Tuning a minibinder against the glycine cleavage system H protein

The target is a bacterial H protein, the small lipoyl-bearing carrier of the glycine cleavage system. The site of interest combines an acidic turn between two strands, a helix bearing hydrophobic and polar side chains, a short glycine-containing loop and the acid-rich end of the chain.

The target sequence is: MTAATAISRRNRTLRLTARAHYSGMSQLRFSGAHVWVRIDDDVAVLGLSEYLQDQMGEITSLNLPDLGDVLRAKGRMGHVESDEASSPLEAPVSGEVVDVNPDVLENPDLVNAEPYGSGWLVKVRLEDRGELDDLISEEEYAELTTEV

The binder is a 69-residue miniprotein that meets this site with two helices, and it starts as: SRLKRELFALHTLFIAEPIGLLAEAVRKIKAKGVSKEEKQEAIAEHHEKMKALREATQKGREAIIEANA

The predicted pose of the binder on its target:
């Protein structure tokens, strides 16, 4: 196997991995409170949408739930503050908090920079997968948030 | 300052009211038995409400700035 063949095979593997990662993000669902949900097995990753972080301006502070807290769909789970506004955070799904992003607590502007990536907020072990049916698709969310 | 506090309060309201509007639109879109035409009407209604809200917010911002000039 030549070095060129080995490099080509490695690049194909990297593209497949990147496509799978983007495919996972393309399965995002959204609440009516601008909270996105990405499912990884029985765990939901929650964050603020690109739209809401843009409307908020530079985010300066976050109050998030603690590990072990139990969230209820449509219940309050904290708040976000920017230099221009404040907003409550509403849980899109019910379940127990199993992870809280320490990076956004230390550097809240990660929510502005990478809302769907390193700007995630909490991870919740799902209590009721049926609640996902109340969420809208990324396409539906885009239609509602696009200015015409 | 008074200017900063008033603009912060107005912007906070502009975040809160759109959340209520979006939640209402989502309920209509996810309603059992909703037709494609009813979904389109809910989306169009949402855009009209958001446009009115943005216009009102902009006028409010201008008034706050003028009152504090």
């Amino acid at each position: 196997m030549t070095a060129a063949t080995a490099i080509s095979r490695r690049n194909r593997t990297l593209r497949l991995t990147a496509r799978a990662h983007y495919s996972g993000m393309s399965q995002l669902r959204f609440s009516g409170a601008h909270v996105w949900v990405r499912i990884d097995d029985d765990v939901a990753v929650l964050g603020l949408s690109e739209y809401l972080q843009d409307q908020m301006g530079e985010i300066t502070s976050l109050n998030l739930p603690d590990l072990g807290d139990v969230l209820r769909a449509k219940g309050r789970m904290g708040h976000v503050e920017s230099d221009e506004a404040s907003s409550p955070l509403e849980a899109p799904v019910s379940g127990e908090v199993v992870d809280v992003n320490p990076d956004v607590l230390e550097n809240p502007d990660l929510v502005n920079a990478e809302p769907y990536g390193s700007g995630w907020l909490v991870k919740v072990r799902l209590e009721d997968r049926g609640e996902l049916d109340d969420l809208i698709s990324e396409e539906e969310y885009a239609e509602l948030t696009t200015e015409v | 300052s008074r200017l900063k506090r008033e603009l912060f309060a107005l912007h906070t309201l502009f975040i809160a009211e759109p959340i209520g509007l979006l939640a209402e639109a989502v309920r209509k879109i996810k309603a059992k038995g909703v037709s494609k035409e009813e979904k389109q009407e809910a989306i169009a209604e949402h855009h009209e409400k958001m446009k009115a809200l943005r216009e009102a917010t902009q006028k409010g911002r201008e008034a706050i700035i003028e009152a504090n000039a």

All structures and outcomes here are computed, so statements about binding describe predicted interface quality and have not been tested at the bench. Each mutant is made from the best design so far, the incumbent, and is compared with it.

What does Phe8His do? Phe8, on the binder's first helix, lies across the target's acidic turn, touching Glu81 and the run from Asp83 to Ser86. The substitution is expected to make little difference, and the starting design remains the incumbent. Histidine keeps contact with target Glu84 and Ala85 and forms a hydrogen bond to Glu81. It covers less of the turn, but the new polar contact may make up for that.

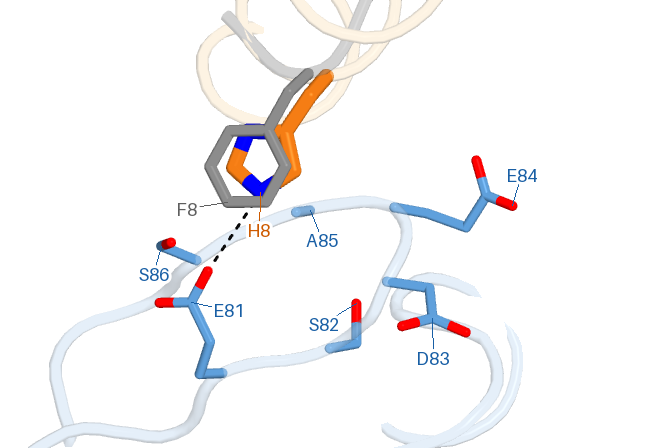
Phe8His beside target residues Glu81 to Ser86, with the old side chain in gray, the new one in orange and the target's residues in blue. The close-ups each come from a single predicted structure, whose polar contacts are dashed; only those that persist from model to model count as bonds in the text.

How does Phe8Leu fare? It takes the same ring, spread over the same turn, and replaces it with a branched aliphatic group. This is expected to hurt, so phenylalanine stays. Leucine reaches only target Glu84 and Ala85, and a hydrogen bond gained elsewhere, from binder His46 to the backbone of target Leu144, does not rescue the mutant. The likely trouble is that leucine gives up coverage, as histidine does, without offering the turn any polar group in return.

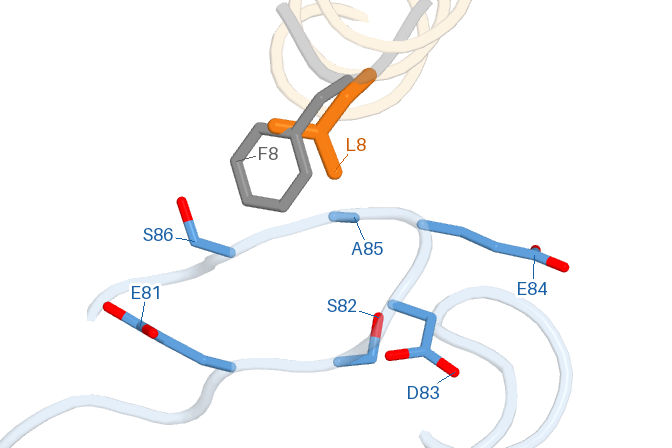
Phe8Leu beside target residues Glu81 to Ser86.

What happens with Ile15Pro? Binder Ile15 sits in the first helix and rests against target Leu52, Gln55 and Met56. The expected effect is roughly neutral, and the substitution is not kept. Proline touches only Met56, and binder His11 loses its hydrogen bond to the Gln55 backbone and its packing against target Glu84. Farther along, binder Leu22 gains contact with target Tyr141, while binder Ala23 meets target Gly32 and forms a backbone hydrogen bond with it. Proline tends to bend helices, so a shift that trades contacts in one region for contacts in another is plausible.

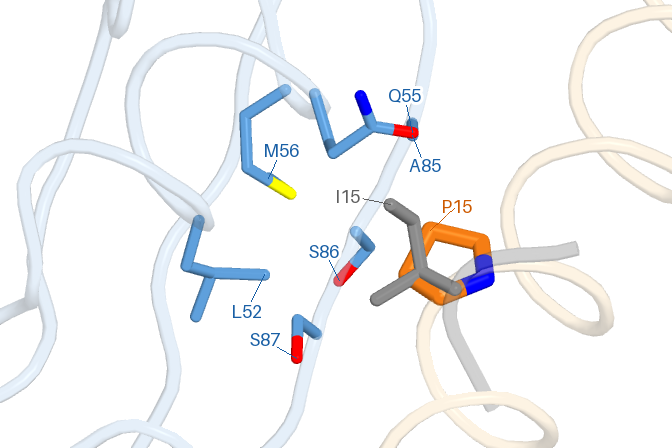
Ile15Pro with target Leu52, Gln55, Met56 and Ala85 to Ser87.

What comes of introducing a charge with Leu22Glu? Leu22, also on the binder's first helix, nestles against target Gly32, His34 and Leu144. The mutant is expected to bind about as well as the incumbent, which stays. Glutamate touches the same residues, and binder Ala25 picks up Leu144. Against that, binder Val26 loses Gly32, and binder Ile29 and Ile43 lose Leu144. Position 22 apparently does not require a hydrophobic side chain.

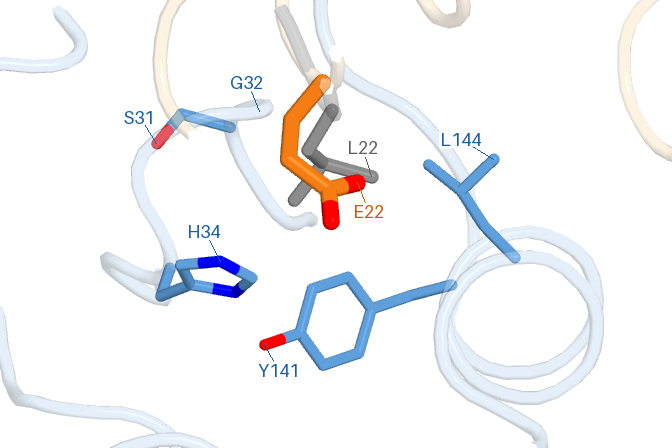
Leu22Glu with target Ser31, Gly32, His34, Tyr141 and Leu144.

Does Phe14Tyr change anything? The substitution adds a hydroxyl to a first-helix ring that only grazes target Gln55. It is expected neither to help nor to hurt, and it is set aside. Tyrosine makes the same glancing contact, while binder Val26 slips away from target Gly32. The hydroxyl seems to find no partner at this edge of the interface.

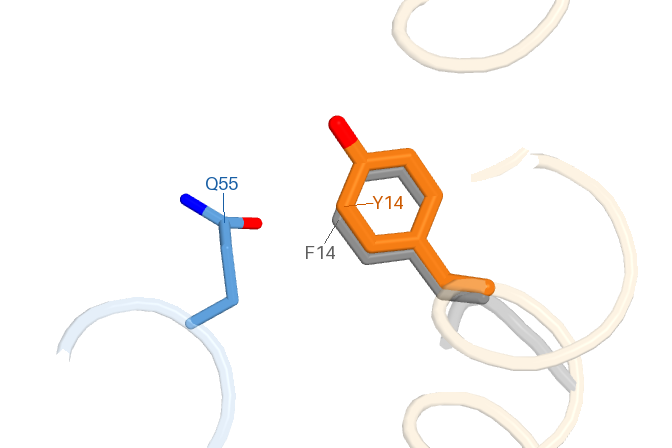
Phe14Tyr near target Gln55.

What about the charge reversal Lys59Glu? Lys59 is on the binder's second helix and has no lasting contact with the target. The change is expected to help, and this mutant becomes the incumbent. Glutamate has no lasting contact either, so the interface contacts do not explain the result. An effect on the binder's own charge balance or helix stability is possible, but that is conjecture.

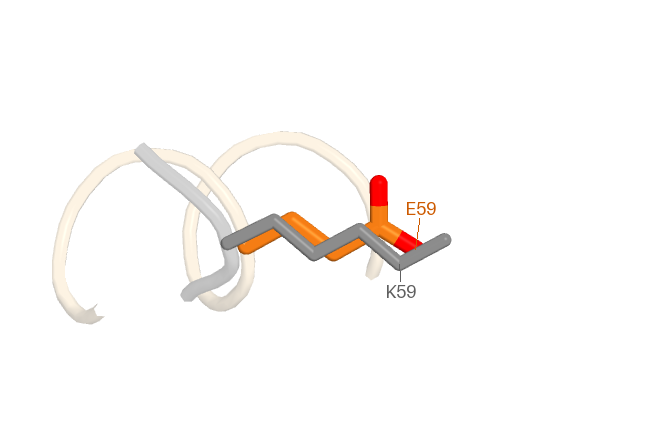
Lys59Glu, with no target residue near enough to be drawn.

With Glu59 in place, how does Leu22Asn turn out? The binder's leucine lies against target Gly32, His34 and Leu144, and its replacement is a small neutral amide. Asparagine is expected to help, and it joins Glu59 in a new incumbent. It stays against Gly32 and forms hydrogen bonds to that residue's backbone and to His34. Binder His46 also gains a hydrogen bond to the Leu144 backbone, although binder positions 22, 29 and 43 lose their packing against Leu144 and binder Lys30 loses its packing against target Leu135. The short amide probably suits the polar groups here, which neither leucine nor the longer glutamate engages through hydrogen bonds.

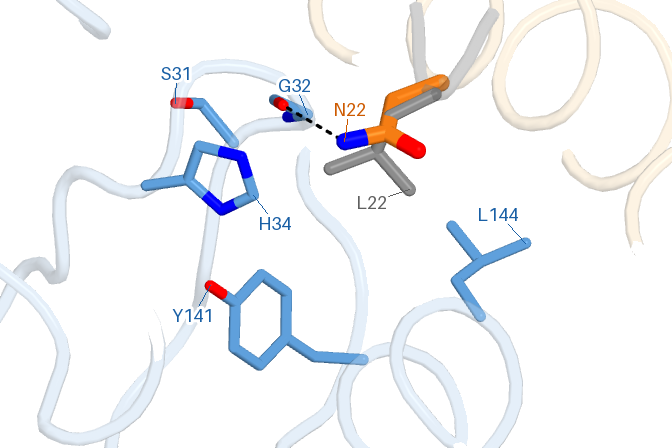
Leu22Asn with target Ser31, Gly32, His34, Tyr141 and Leu144.

What is the effect of Lys4Arg? Lys4, near the start of the binder's first helix, just brushes target Asp83. Predicted binding is essentially unchanged, so lysine remains. Arginine does form a hydrogen bond to the Asp83 backbone, but an exposed bond from a flexible side chain may be worth little when water can serve equally well.

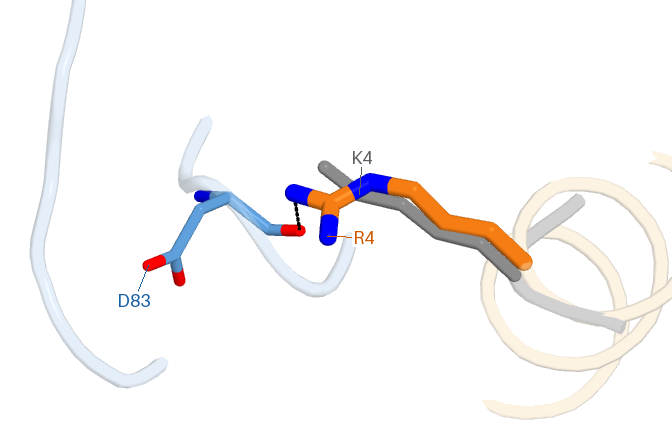
Lys4Arg near target Asp83.

How does the opposite swap, Arg54Lys, play out on the second helix? In the incumbent, binder Arg54 leans on target Glu147 and forms a hydrogen bond to the backbone of Val148. No real gain or loss is expected, and arginine is retained. Lysine replaces those contacts with a salt bridge to Glu147, suggesting that either positive side chain can serve beside the target's acidic tail.

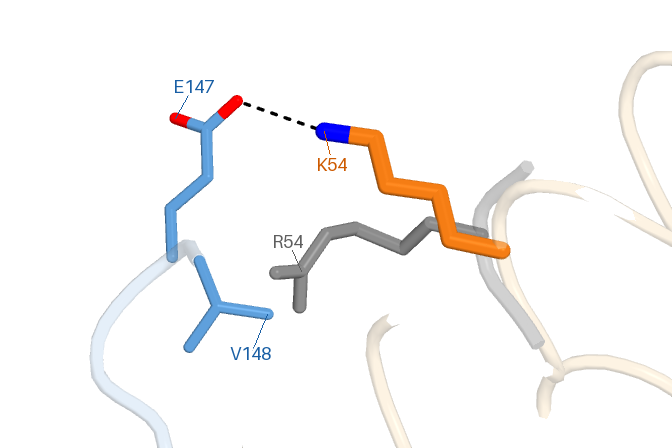
Arg54Lys with target Glu147 and Val148.

What does Phe8Arg do at the acidic turn? Binder Phe8 now covers target Asp83 through Ser86. The mutant is expected to come out about level with the incumbent and is not carried forward. Arginine forms a salt bridge with target Glu81, donates hydrogen bonds to the backbones of Ser82, Asp83 and Ala85, and lies along Asp83 to Ala85. Binder Ile19 also gains contact with target Pro88. The chemistry suits the turn, but the cost of ordering a long charged side chain and stripping away its water may cancel the benefit.

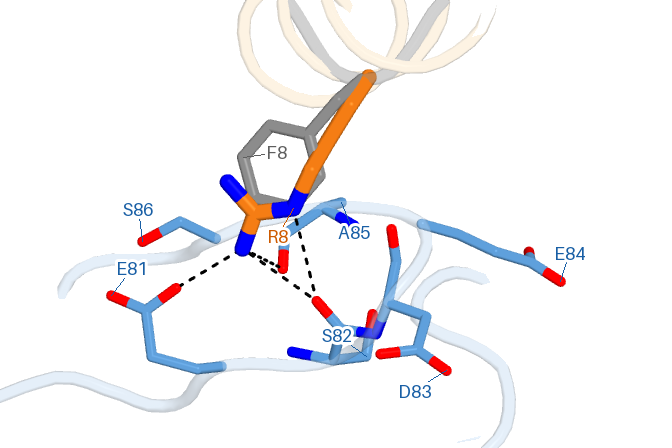
Phe8Arg beside target residues Glu81 to Ser86.

How does Phe8Leu behave now that the binder carries Asn22 and Glu59? The ring it replaces spans target Asp83 to Ser86. Once again leucine is expected to hurt, and the incumbent stands. Its only remaining contact is with target Glu84. Taken together, the mutants at position 8 suggest that the turn needs either broad coverage or compensating polar contacts, and leucine supplies neither.

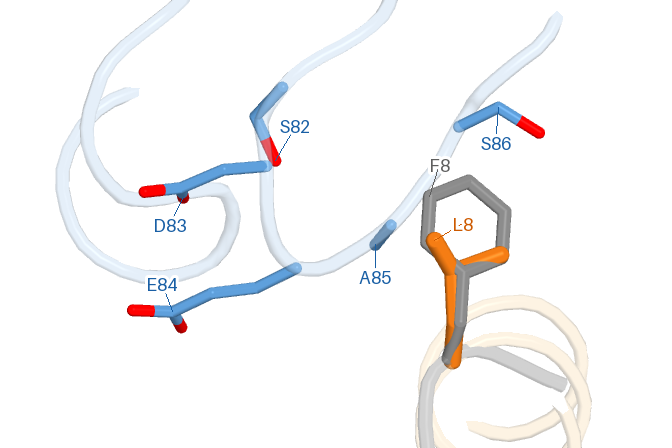
Phe8Leu beside target residues Ser82 to Ser86.

What follows from Pro18Met? Pro18 lies midway along the binder's first helix and makes no consistent contact with the target. This substitution is expected to help, and the incumbent now carries it alongside Asn22 and Glu59. Methionine reaches across to target Tyr51 and Gln55. Elsewhere on the binder, Phe8 regains target Glu81, His11 adds a hydrogen bond to target Glu84, and Asn22 shifts its packing from target Gly32 to His34. Binder His46 loses its bond to the Leu144 backbone, and binder Arg54 moves off target Glu147. A flexible hydrophobic side chain probably fills unused space, and removing proline may also steady the helix, though this mutant cannot separate those effects.

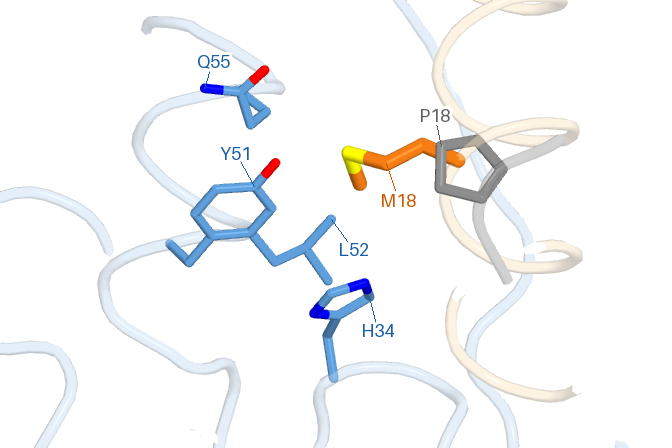
Pro18Met with target His34, Tyr51, Leu52 and Gln55.

Where does the charge reversal Glu48Arg lead? Glu48, on the binder's second helix, has no persistent partner on the target. The expected result is a draw, leaving the incumbent in place. Arginine finds no partner either. Adding positive charge away from the interface does not appear to be enough, even against an acidic target.

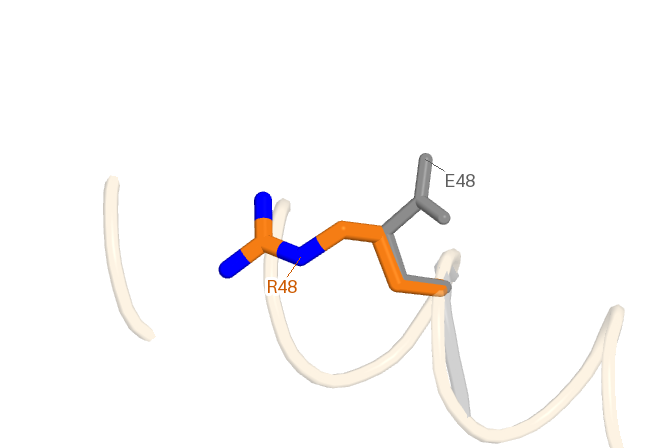
Glu48Arg, with no target residue close enough to show.

How does Arg54Lys fare with Met18 present? In this incumbent, binder Arg54 forms hydrogen bonds to target Tyr51 and Gln55. The swap is expected to leave binding much as it is, and it is not adopted. Lysine gives up those bonds and again makes a salt bridge with target Glu147. Position 54 seems to have alternative partners of similar value within reach.

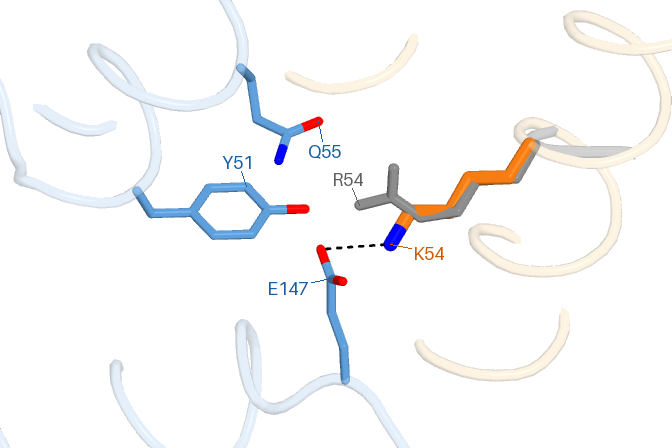
Arg54Lys with target Tyr51, Gln55 and Glu147.

What does His11Lys bring? His11, on the binder's first helix, forms hydrogen bonds to the backbones of target Gln55 and Glu84 and to the Glu84 side chain, while resting against Glu84 and Ala85. Little change is expected, so histidine stays. Lysine preserves the packing and the bond to Gln55, and exchanges the hydrogen bonds to Glu84 for a salt bridge. Both residues link the target's helix to its acidic turn, which may be what matters.

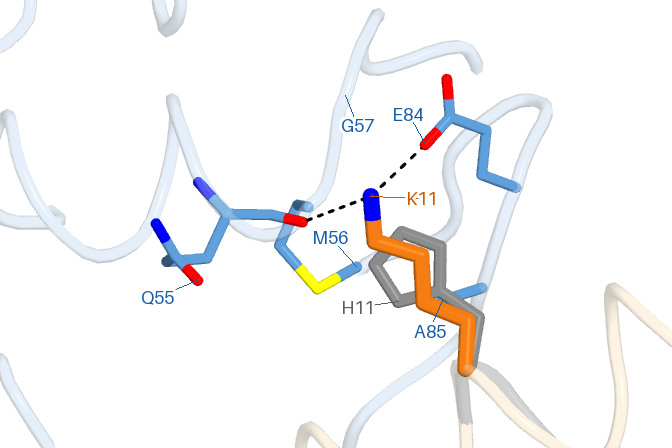
His11Lys with target Gln55, Met56, Gly57, Glu84 and Ala85.

What happens with His46Asn? His46, on the binder's second helix, sits against target Leu144. The substitution is expected to have no appreciable effect, and the incumbent holds. Asparagine touches the same leucine, so this contact does not seem to depend on the histidine ring.

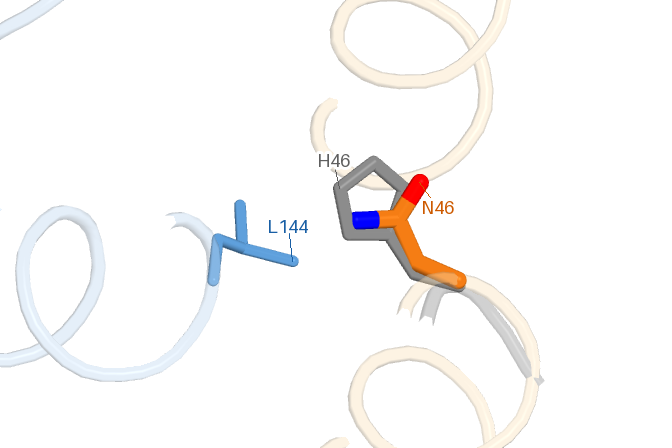
His46Asn beside target Leu144.

The best design overall is Pro18Met + Leu22Asn + Lys59Glu. It is predicted to be far better than the starting binder, and its interface is modelled with confidence.

Its sequence is: SRLKRELFALHTLFIAEMIGLNAEAVRKIKAKGVSKEEKQEAIAEHHEKMKALREATQEGREAIIEANA

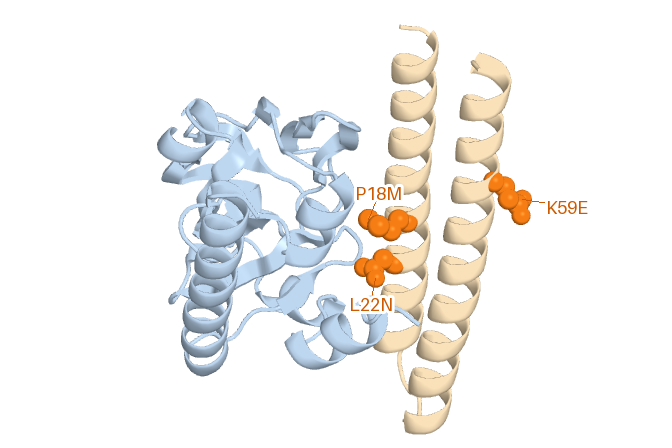
The whole final complex, with the target in pale blue, the binder in pale orange and the side chains changed by Pro18Met + Leu22Asn + Lys59Glu as orange spheres.

Against this target, the predictions favor a first helix whose chemistry changes with the surface beneath it. At binder position 8, phenylalanine covers the acidic turn, and histidine or arginine does about as well with polar contacts. Position 11 suits a hydrogen-bond donor, histidine or lysine, that spans target Gln55 and Glu84. Position 18 favors methionine reaching to target Tyr51 and Gln55, and position 22 favors the short amide of asparagine, bonded to the backbone of target Gly32. Glutamate is preferred over lysine at position 59, for reasons the contacts do not reveal.

The rest of the modelled interface includes binder Val26, Ile29 and Ile43 around target Ile136 and Leu144, binder Lys30 and His47 bonded to the target's backbone, and binder Lys39 paired with target Glu140. Those positions are never varied, so their preferences remain open. Position 54 accepts arginine or lysine, and position 46 histidine or asparagine. The predictions argue against leucine at position 8 and against leaving proline at 18, and they give no reason to expect that an extra exposed hydrogen bond or a distant positive charge will improve binding by itself.